The starting design is a 72-residue helical minibinder that rests its first two helices against the target, a Phage-Barnase-EndoU-ColicinE5/D-RelE like nuclease 4 domain-containing protein.

Target sequence, possibly one domain of the protein: MDLKEIIQDYHLNFDSKKCKIETGYKQMPFFLVSFTLNDLFHLLGIHKLKTDYRASTWIEAVASDKFVLENYKKHQNYFDIIPRIQNYEFLYEIFYAAKLKVCILEKDLSRNTMKLSVVFYKYDKKKTVVIGLKKDKKRGYFIPATLHVNRNNPYKRYRQTVVTAISWI

Starting binder: SERRRQEAQQIAFAILYDASKRDPSLKEFFRKLLRLGQDARRVRALYEEYRHRFDRKVRRFVEEYIRVLEEA

In silico complex, binder last:
Amino acid sequence: MDLKEIIQDYHLNFDSKKCKIETGYKQMPFFLVSFTLNDLFHLLGIHKLKTDYRASTWIEAVASDKFVLENYKKHQNYFDIIPRIQNYEFLYEIFYAAKLKVCILEKDLSRNTMKLSVVFYKYDKKKTVVIGLKKDKKRGYFIPATLHVNRNNPYKRYRQTVVTAISWI
Amino acid sequence: SERRRQEAQQIAFAILYDASKRDPSLKEFFRKLLRLGQDARRVRALYEEYRHRFDRKVRRFVEEYIRVLEEA
């Protein structure tokens, strides 16, 4: 999928929706995830290109061909973005297919430089694909904050929390 | 019955996700299915359009999910 296709897909199947995630941690028996189209700007690492676009203006610029990712292929962070695009489907694996039976909560993250509240990851083909959620302090729900790919598996030793159910509101 | 619906959905969606990695037409079906939400009549109609492309396992679990939706 290219950027236009990803934006259209996320708009149709994630934007303006909420997902309830139930856990085996009794002090957080569930949490809510809210999705907006503007999530993609940080999810895909577009902010790392250091353009003047904000999340909403970037979405419009992709739709109107003012932003073309291939024009940034010489940018040092271009190759960080490509693996994120290639692993966009991990959102479906987590939130629609419910394939991941565990997550890592903030209380169990010993090295949390990104200040993530919840981590989902998979180790596949010597790569770790990660989706990190942050808490929206004003609303109390979580948002998708980052999708990234690491060569190593930095999360394999962290305590995991069981995900018991996923449902859409 | 909400628990039964959630369990049937989870199984069907996991199977459809795995199948969609192997077959673009099942990926197309899965994307369209998600857009319909829990509209049982439209989900049934969509399934009937695509059912000839499914193997027996995929049919069984998708049909069970649809039956659970129709009961609500």
């Amino acid at each position: 999928m290219d950027l236009k296709e990803i934006i259209q897909d996320y708009h149709l199947n994630f934007d303006s929706k909420k997902c309830k995630i139930e856990t085996g941690y009794k002090q957080m028996p569930f949490f809510l995830v809210s999705f907006t189209l503007n999530d993609l700007f940080h999810l895909l690492g577009i902010h790392k290109l250091k353009t003047d676009y904000r999340a909403s203006t970037w979405i419009e610029a992709v739709a109107s061909d003012k932003f073309v990712l291939e024009n940034y292929k010489k940018h040092q962070n271009y190759f960080d973005i490509i693996p994120r695009i290639q692993n966009y489907e991990f959102l479906y694996e987590i939130f629609y297919a419910a394939k991941l039976k565990v997550c890592i909560l903030e209380k169990d993250l010993s090295r949390n430089t990104m200040k993530l509240s919840v981590v989902f990851y998979k180790y596949d083909k010597k790569k770790t694909v990660v989706i990190g959620l942050k808490k929206d302090k004003k609303r109390g729900y979580f948002i998708p904050a980052t999708l990234h790919v690491n060569r190593n598996n930095p999360y394999k030793r962290y305590r995991q929390t069981v995900v018991t159910a996923i449902s859409w509101i | 019955s909400e628990r039964r619906r959630q369990e049937a959905q989870q199984i069907a969606f996991a199977i459809l996700y795995d199948a969609s990695k192997r077959d673009p037409s099942l990926k197309e079906f899965f994307r369209k299915l998600l857009r319909l939400g829990q509209d049982a009549r439209r989900v049934r109609a969509l399934y009937e359009e695509y059912r000839h492309r499914f193997d027996r396992k995929v049919r069984r679990f998708v049909e069970e999910y649809i039956r659970v939706l129709e009961e609500a």

Along the binder's first helix, Gln6, Gln10, Phe13 and Tyr17 lie on a target surface running from Ser167 to Tyr92, while the binder's Asp18 pairs with target Lys99. From the second helix, Lys27 and Arg31 reach acidic target residues, and Leu34 and Arg35 add packing. All structures and binding effects described here are computed rather than measured.

## Lys57Glu

The first mutant reverses a charge on the binder's fourth helix, where Lys57 has no lasting contact with the target. The substitution is predicted to leave the binder holding on far less tightly, and it has no reliable docking position. The contacts do not explain this loss.

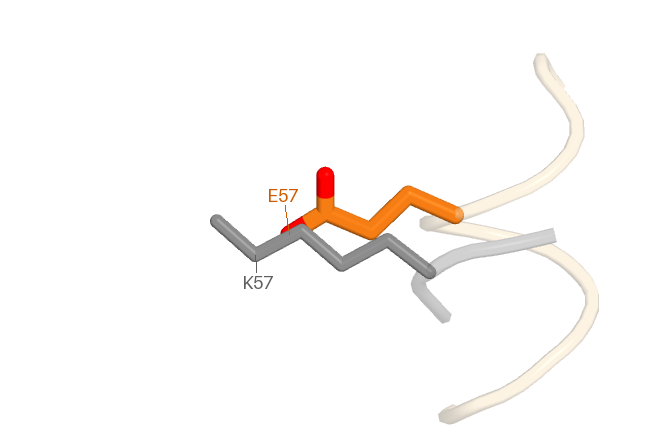
Lys57Glu, with the old side chain gray and the new one orange; target residues, blue in other close-ups, are too distant to appear. Each close-up shows one of several predicted models, with close polar atoms joined by dashes; the discussion ignores those that don't recur across predictions.

## Phe13Ile

Phe13, on the binder's first helix, lies against target Tyr96. In the model, isoleucine here makes the binder much less sticky than the starting design. No convincing complex emerges. Isoleucine may be the wrong shape to meet Tyr96, and it has no polar group to make up for lost packing.

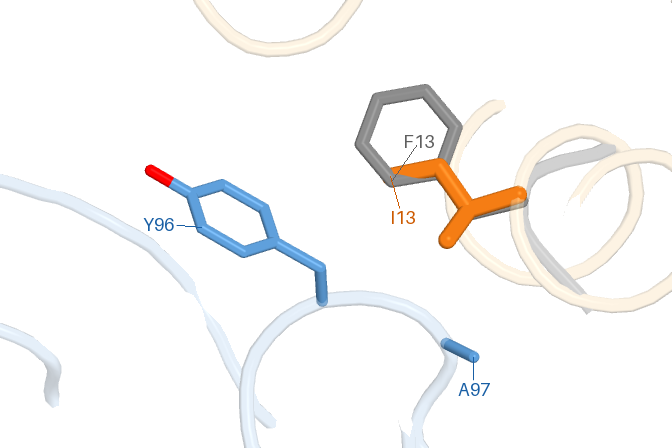
Phe13Ile laid onto the earlier pose, beside target Tyr96 and Ala97.

## Arg35Gln

Arg35, on the binder's second helix, leans on target Leu12. According to the prediction, the glutamine mutant binds better than the starting design. Gln35 trades that packing for a hydrogen bond to target Asn13, suggesting that a shorter, neutral amide suits this polar spot. Arg35Gln is carried forward.

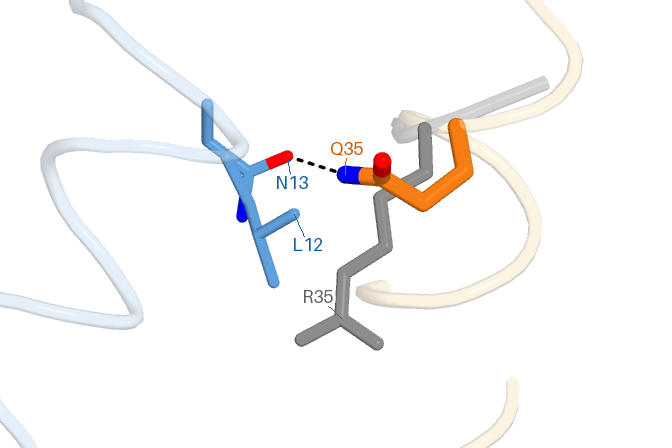
Arg35Gln next to target Leu12 and Asn13.

## Phe13Leu, Tyr17Phe and Gln35Asp

In the binder, Phe13 touches target Tyr96, and Gln35 bonds to target Asn13. Tyr17 nestles among the target's Tyr92, Glu93, Ala97 and Lys99, hydrogen-bonding to Glu93. Changing all three is expected to give far weaker binding than the best design so far.

The mutant cannot be placed with confidence. Phenylalanine lacks tyrosine's hydroxyl, and aspartate brings negative charge toward an acidic region. Either could hurt, but no single substitution can be blamed.

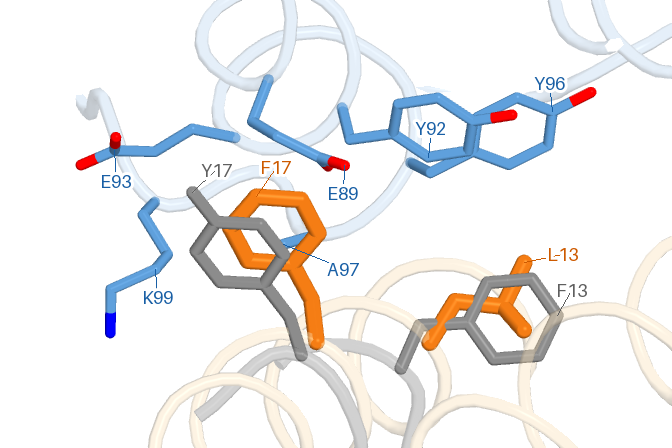
Tyr17Phe and Phe13Leu overlaid on the earlier pose, near target Tyr92, Glu93 and Tyr96.

## Tyr17Glu

This mutant replaces only the binder's Tyr17, with its broad packing and its bond to target Glu93. Glutamate renders the modelled binder much less sticky, with no dependable pose. It probably both vacates the space the ring filled and repels Glu93.

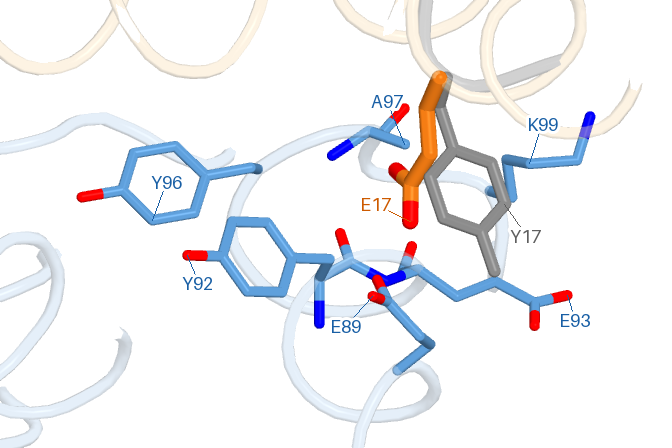
Tyr17Glu on the earlier pose, among target Tyr92, Glu93, Ala97 and Lys99.

## Arg3Gln, Gln6Asn and Ala14Glu

On the binder's first helix, Arg3 has no regular partner, Gln6 rests on target Ser167, and Ala14 grazes target Ala97. The triple mutant is predicted to bind far worse than the best design so far. Its placement is uncertain. Glutamate may be too large for position 14, though the other changes could also contribute.

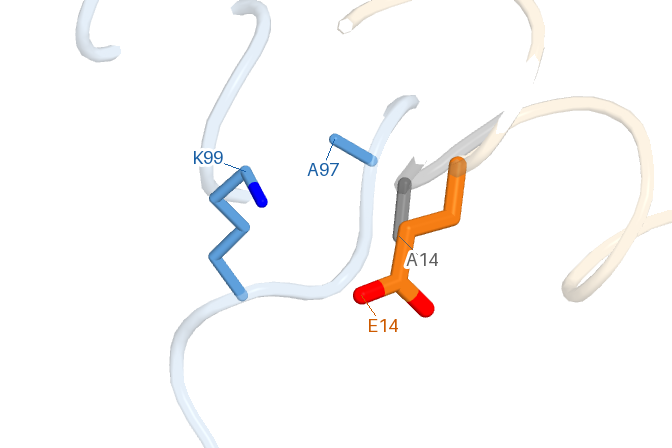
Ala14Glu beside target Ala97 and Lys99.

## Ala14Ser

Here the binder's Ala14, just brushing target Ala97, gains a hydroxyl. Computed binding is far weaker.

Ser14 does hydrogen-bond to target Lys99, but the binder shifts. Its Gln6 reaches target Trp168 and its Gln9 meets target Tyr96. Meanwhile its Tyr17 leaves target Tyr92 and Ala97, and its Lys27 parts from target Glu89. With these neighbouring residues, the new bond seems to cost more than it earns.

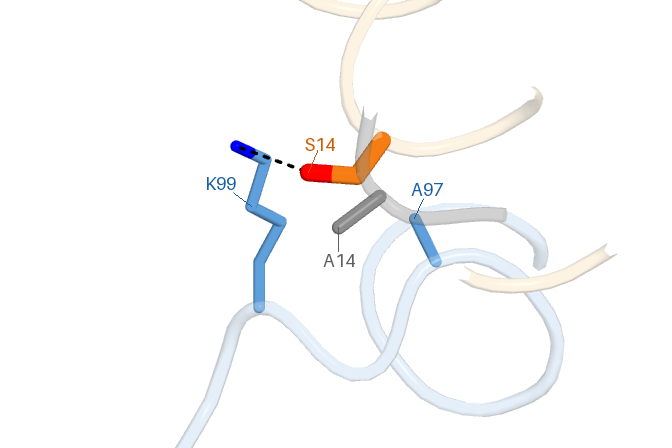
Ala14Ser with target Ala97 and Lys99.

## Arg31Ser

Arg31, on the binder's second helix, forms salt bridges with target Asp9 and Glu89 and lies along target Tyr92. In the model, serine makes the binder less sticky.

Ser31 only skims target Asn13, and the binder's Lys27 also loses its salt bridge. New contacts from binder Gln9 to target Trp168 and binder Ala14 to target Ala97 apparently cannot replace the charge pairing.

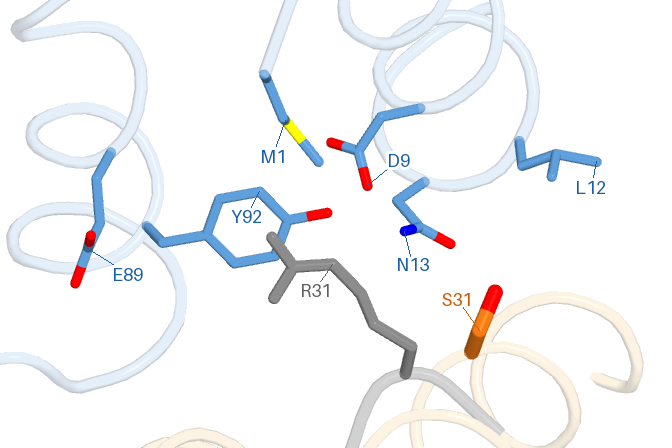
Arg31Ser amid target Asp9, Asn13, Glu89 and Tyr92.

## Gln6Ser

The binder's Gln6 sits against target Ser167 at one end of the interface. The prediction has the serine mutant binding far worse than the best design so far. Ser6 hardly reaches Ser167, and target Glu89 swaps its salt bridge with binder Lys27 for a hydrogen bond with binder Tyr17. Glutamine's length may help keep the binder aligned.

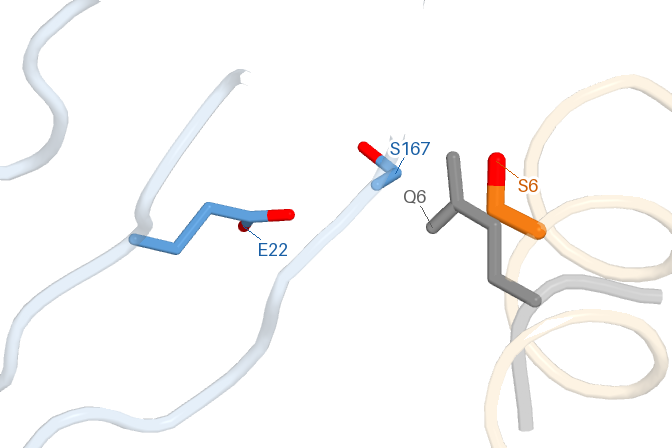
Gln6Ser near target Glu22 and Ser167.

## Phe30Met

Phe30, on the binder's second helix, makes only glancing contact with target Tyr96. Methionine is expected to loosen binding greatly. No trustworthy pose results, which so light a contact does not explain. The ring might help brace the binder's own helices.

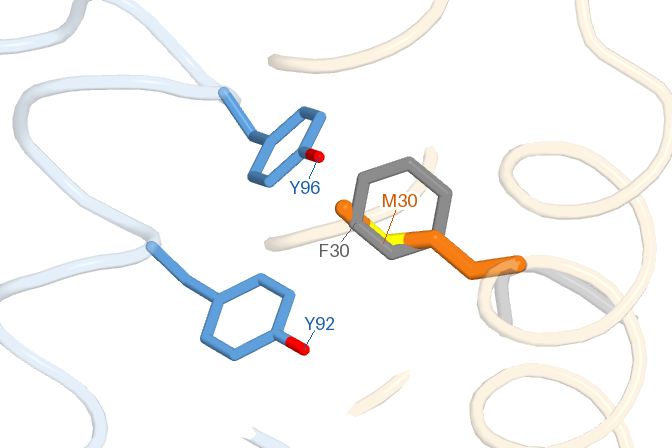
Phe30Met superimposed on the earlier pose, by target Tyr92 and Tyr96.

## Phe13Asn, Ala14Ser and Leu34Ile

The binder's Phe13 meets target Tyr96, its Ala14 grazes target Ala97, and its Leu34 lies on target Tyr92 and Tyr96. Together, the substitutions render the modelled binder stickier, and all three are carried forward alongside Arg35Gln.

Binder Asn13 now hydrogen-bonds to the backbone of Tyr96. Ser14 presses against target Lys99 and hydrogen-bonds with it, including through backbone. Ile34 keeps both tyrosines and adds the target's Asn13. Since Ala14Ser alone was harmful, its companions may let it reach Lys99 without displacing the binder. The credit belongs to the combination.

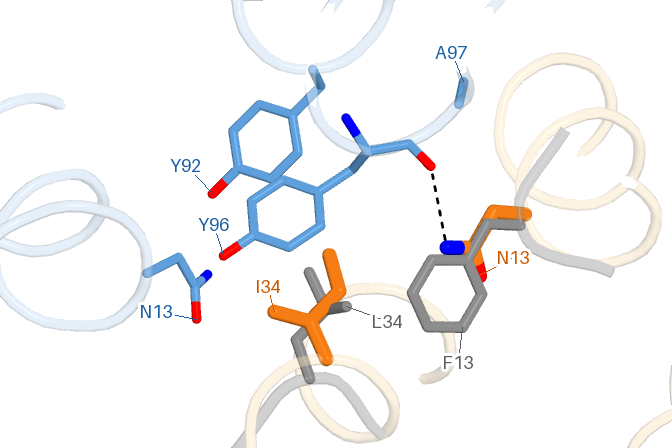
Leu34Ile and Phe13Asn with the target's Asn13, Tyr92, Tyr96 and Ala97.

## Ser14Glu, Asp18Ala and Phe30Leu

The binder's Ser14 and Asp18 both hold target Lys99, while its Phe30 brushes target Tyr92 and Tyr96. This mutant is predicted to bind far worse than the best design so far, and it finds no clear seat on the target. Replacing both of those Lys99 partners is a plausible cause, although losing the ring at position 30 may matter too.

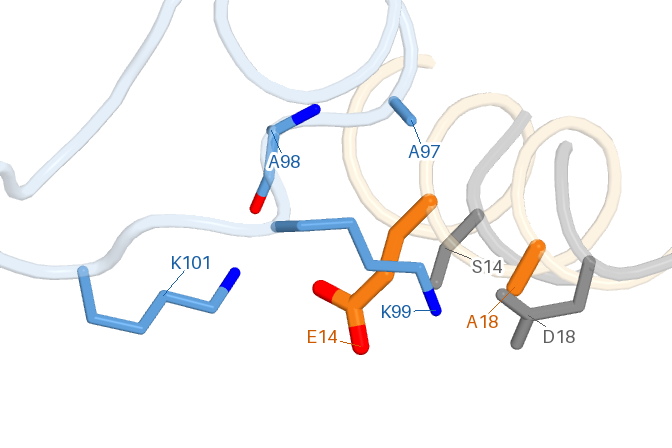
Ser14Glu and Asp18Ala laid onto the earlier pose, near target Ala97, Ala98, Lys99 and Lys101.

## Lys27Val

The binder's Lys27 forms a salt bridge with target Glu89. Valine leaves the computed grip far weaker. Val27 makes no lasting target contact, and binder Arg31 stops packing against target Asp9. A long, positive side chain probably helps secure the second helix over this acidic patch.

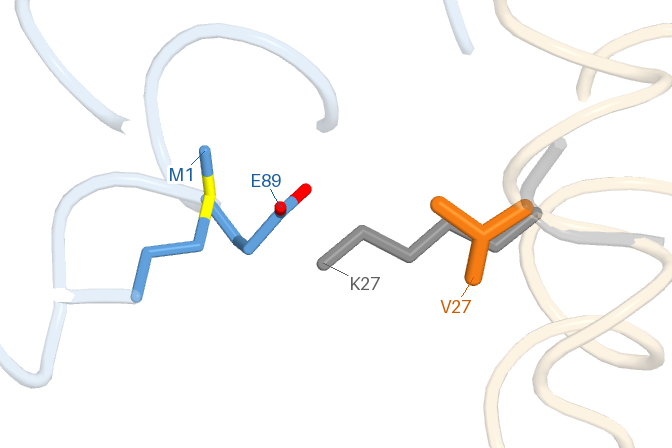
Lys27Val with target Met1 and Glu89.

## Tyr17Trp, Lys27His and Arg31Trp

These binder residues all engage target acids: Tyr17 bonds to Glu93, Lys27 pairs with Glu89, and Arg31 bridges Asp9 and Glu89. In the model, the substitutions make the binder much less sticky.

Trp17 packs broadly, Trp31 rests on target Asp9 and Tyr92, and binder Gln35 picks up target Leu12. But His27 has no steady partner, the salt bridges and hydrogen bonds at all three positions vanish, and binder Ser14 loses its backbone bond with target Lys99. Bulk seems a poor substitute for polar pairing here.

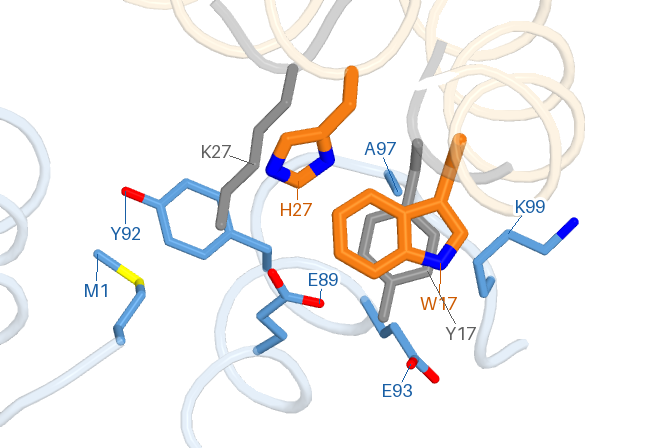
Tyr17Trp and Lys27His facing target Glu89, Tyr92, Glu93 and Lys99.

## Arg56Glu

Arg56, on the binder's fourth helix, has no consistent target contact. According to the prediction, the glutamate mutant binds about as well as the best design so far, and it is not kept. Glu56 also stays clear of the target, which probably explains the tolerance.

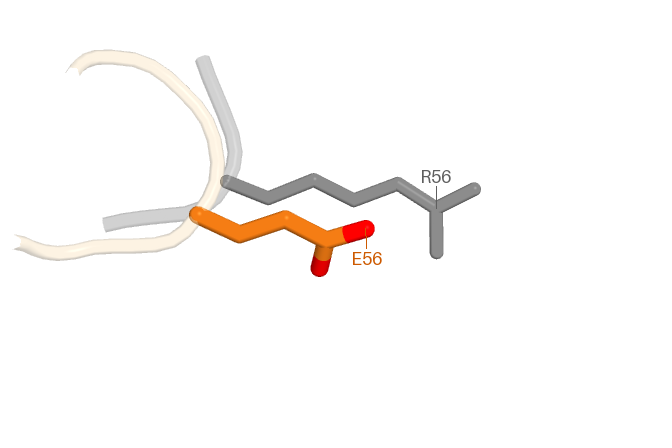
Arg56Glu, with no target residue near enough to draw.

## Tyr17Ser

This substitution keeps a hydroxyl at binder position 17 but removes the ring that lies among target Tyr92, Glu93, Ala97 and Lys99. Binding is predicted to be far looser, with no well-defined complex. Serine is probably too short either to fill the space or to reach Glu93.

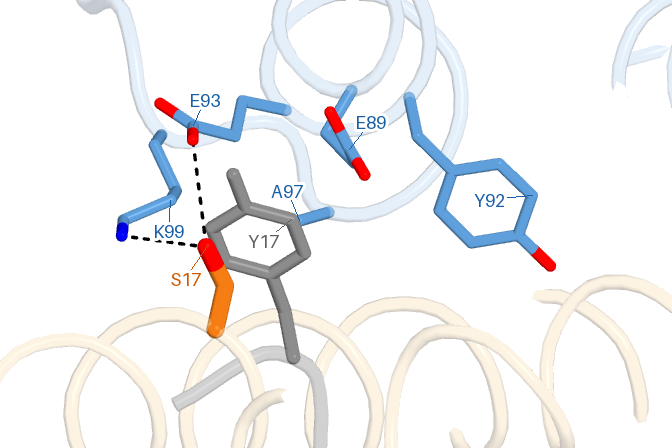
Tyr17Ser overlaid on the earlier pose, among target Tyr92, Glu93, Ala97 and Lys99.

## What the target wants

The best design overall carries Phe13Asn, Ala14Ser, Leu34Ile and Arg35Gln, and is predicted to bind far better than the start.

Final binder: SERRRQEAQQIANSILYDASKRDPSLKEFFRKLIQLGQDARRVRALYEEYRHRFDRKVRRFVEEYIRVLEEA

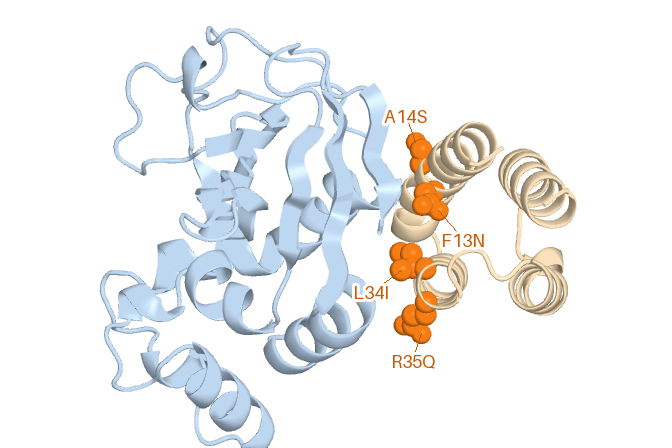
The final complex, with the target pale blue, the binder pale orange and the changed side chains as orange spheres.

On the binder's first helix, the predictions favor tyrosine at 17, combining a ring for packing with a hydroxyl for target Glu93. Glutamines at 6 and 10 lie on target Ser167 and Ala98, Asp18 pairs with target Lys99, and in the final complex Arg3 pairs with target Glu22. Asparagine at 13 and serine at 14 are favored as a set with isoleucine at 34, which covers target Tyr92 and Tyr96.

On the second helix, they favor long, positive side chains at 27 and 31 for the target's Asp9 and Glu89 patch, and phenylalanine at 30. Glutamine is preferred to arginine at 35, though its hydrogen bond is not among the final contacts.

The predictions argue against shortening binder residues 6 or 17, removing the charges at 27 or 31, and introducing Ser14 alone. Even away from the interface, charge reversal needs care: it is tolerated at 56 but costly at 57.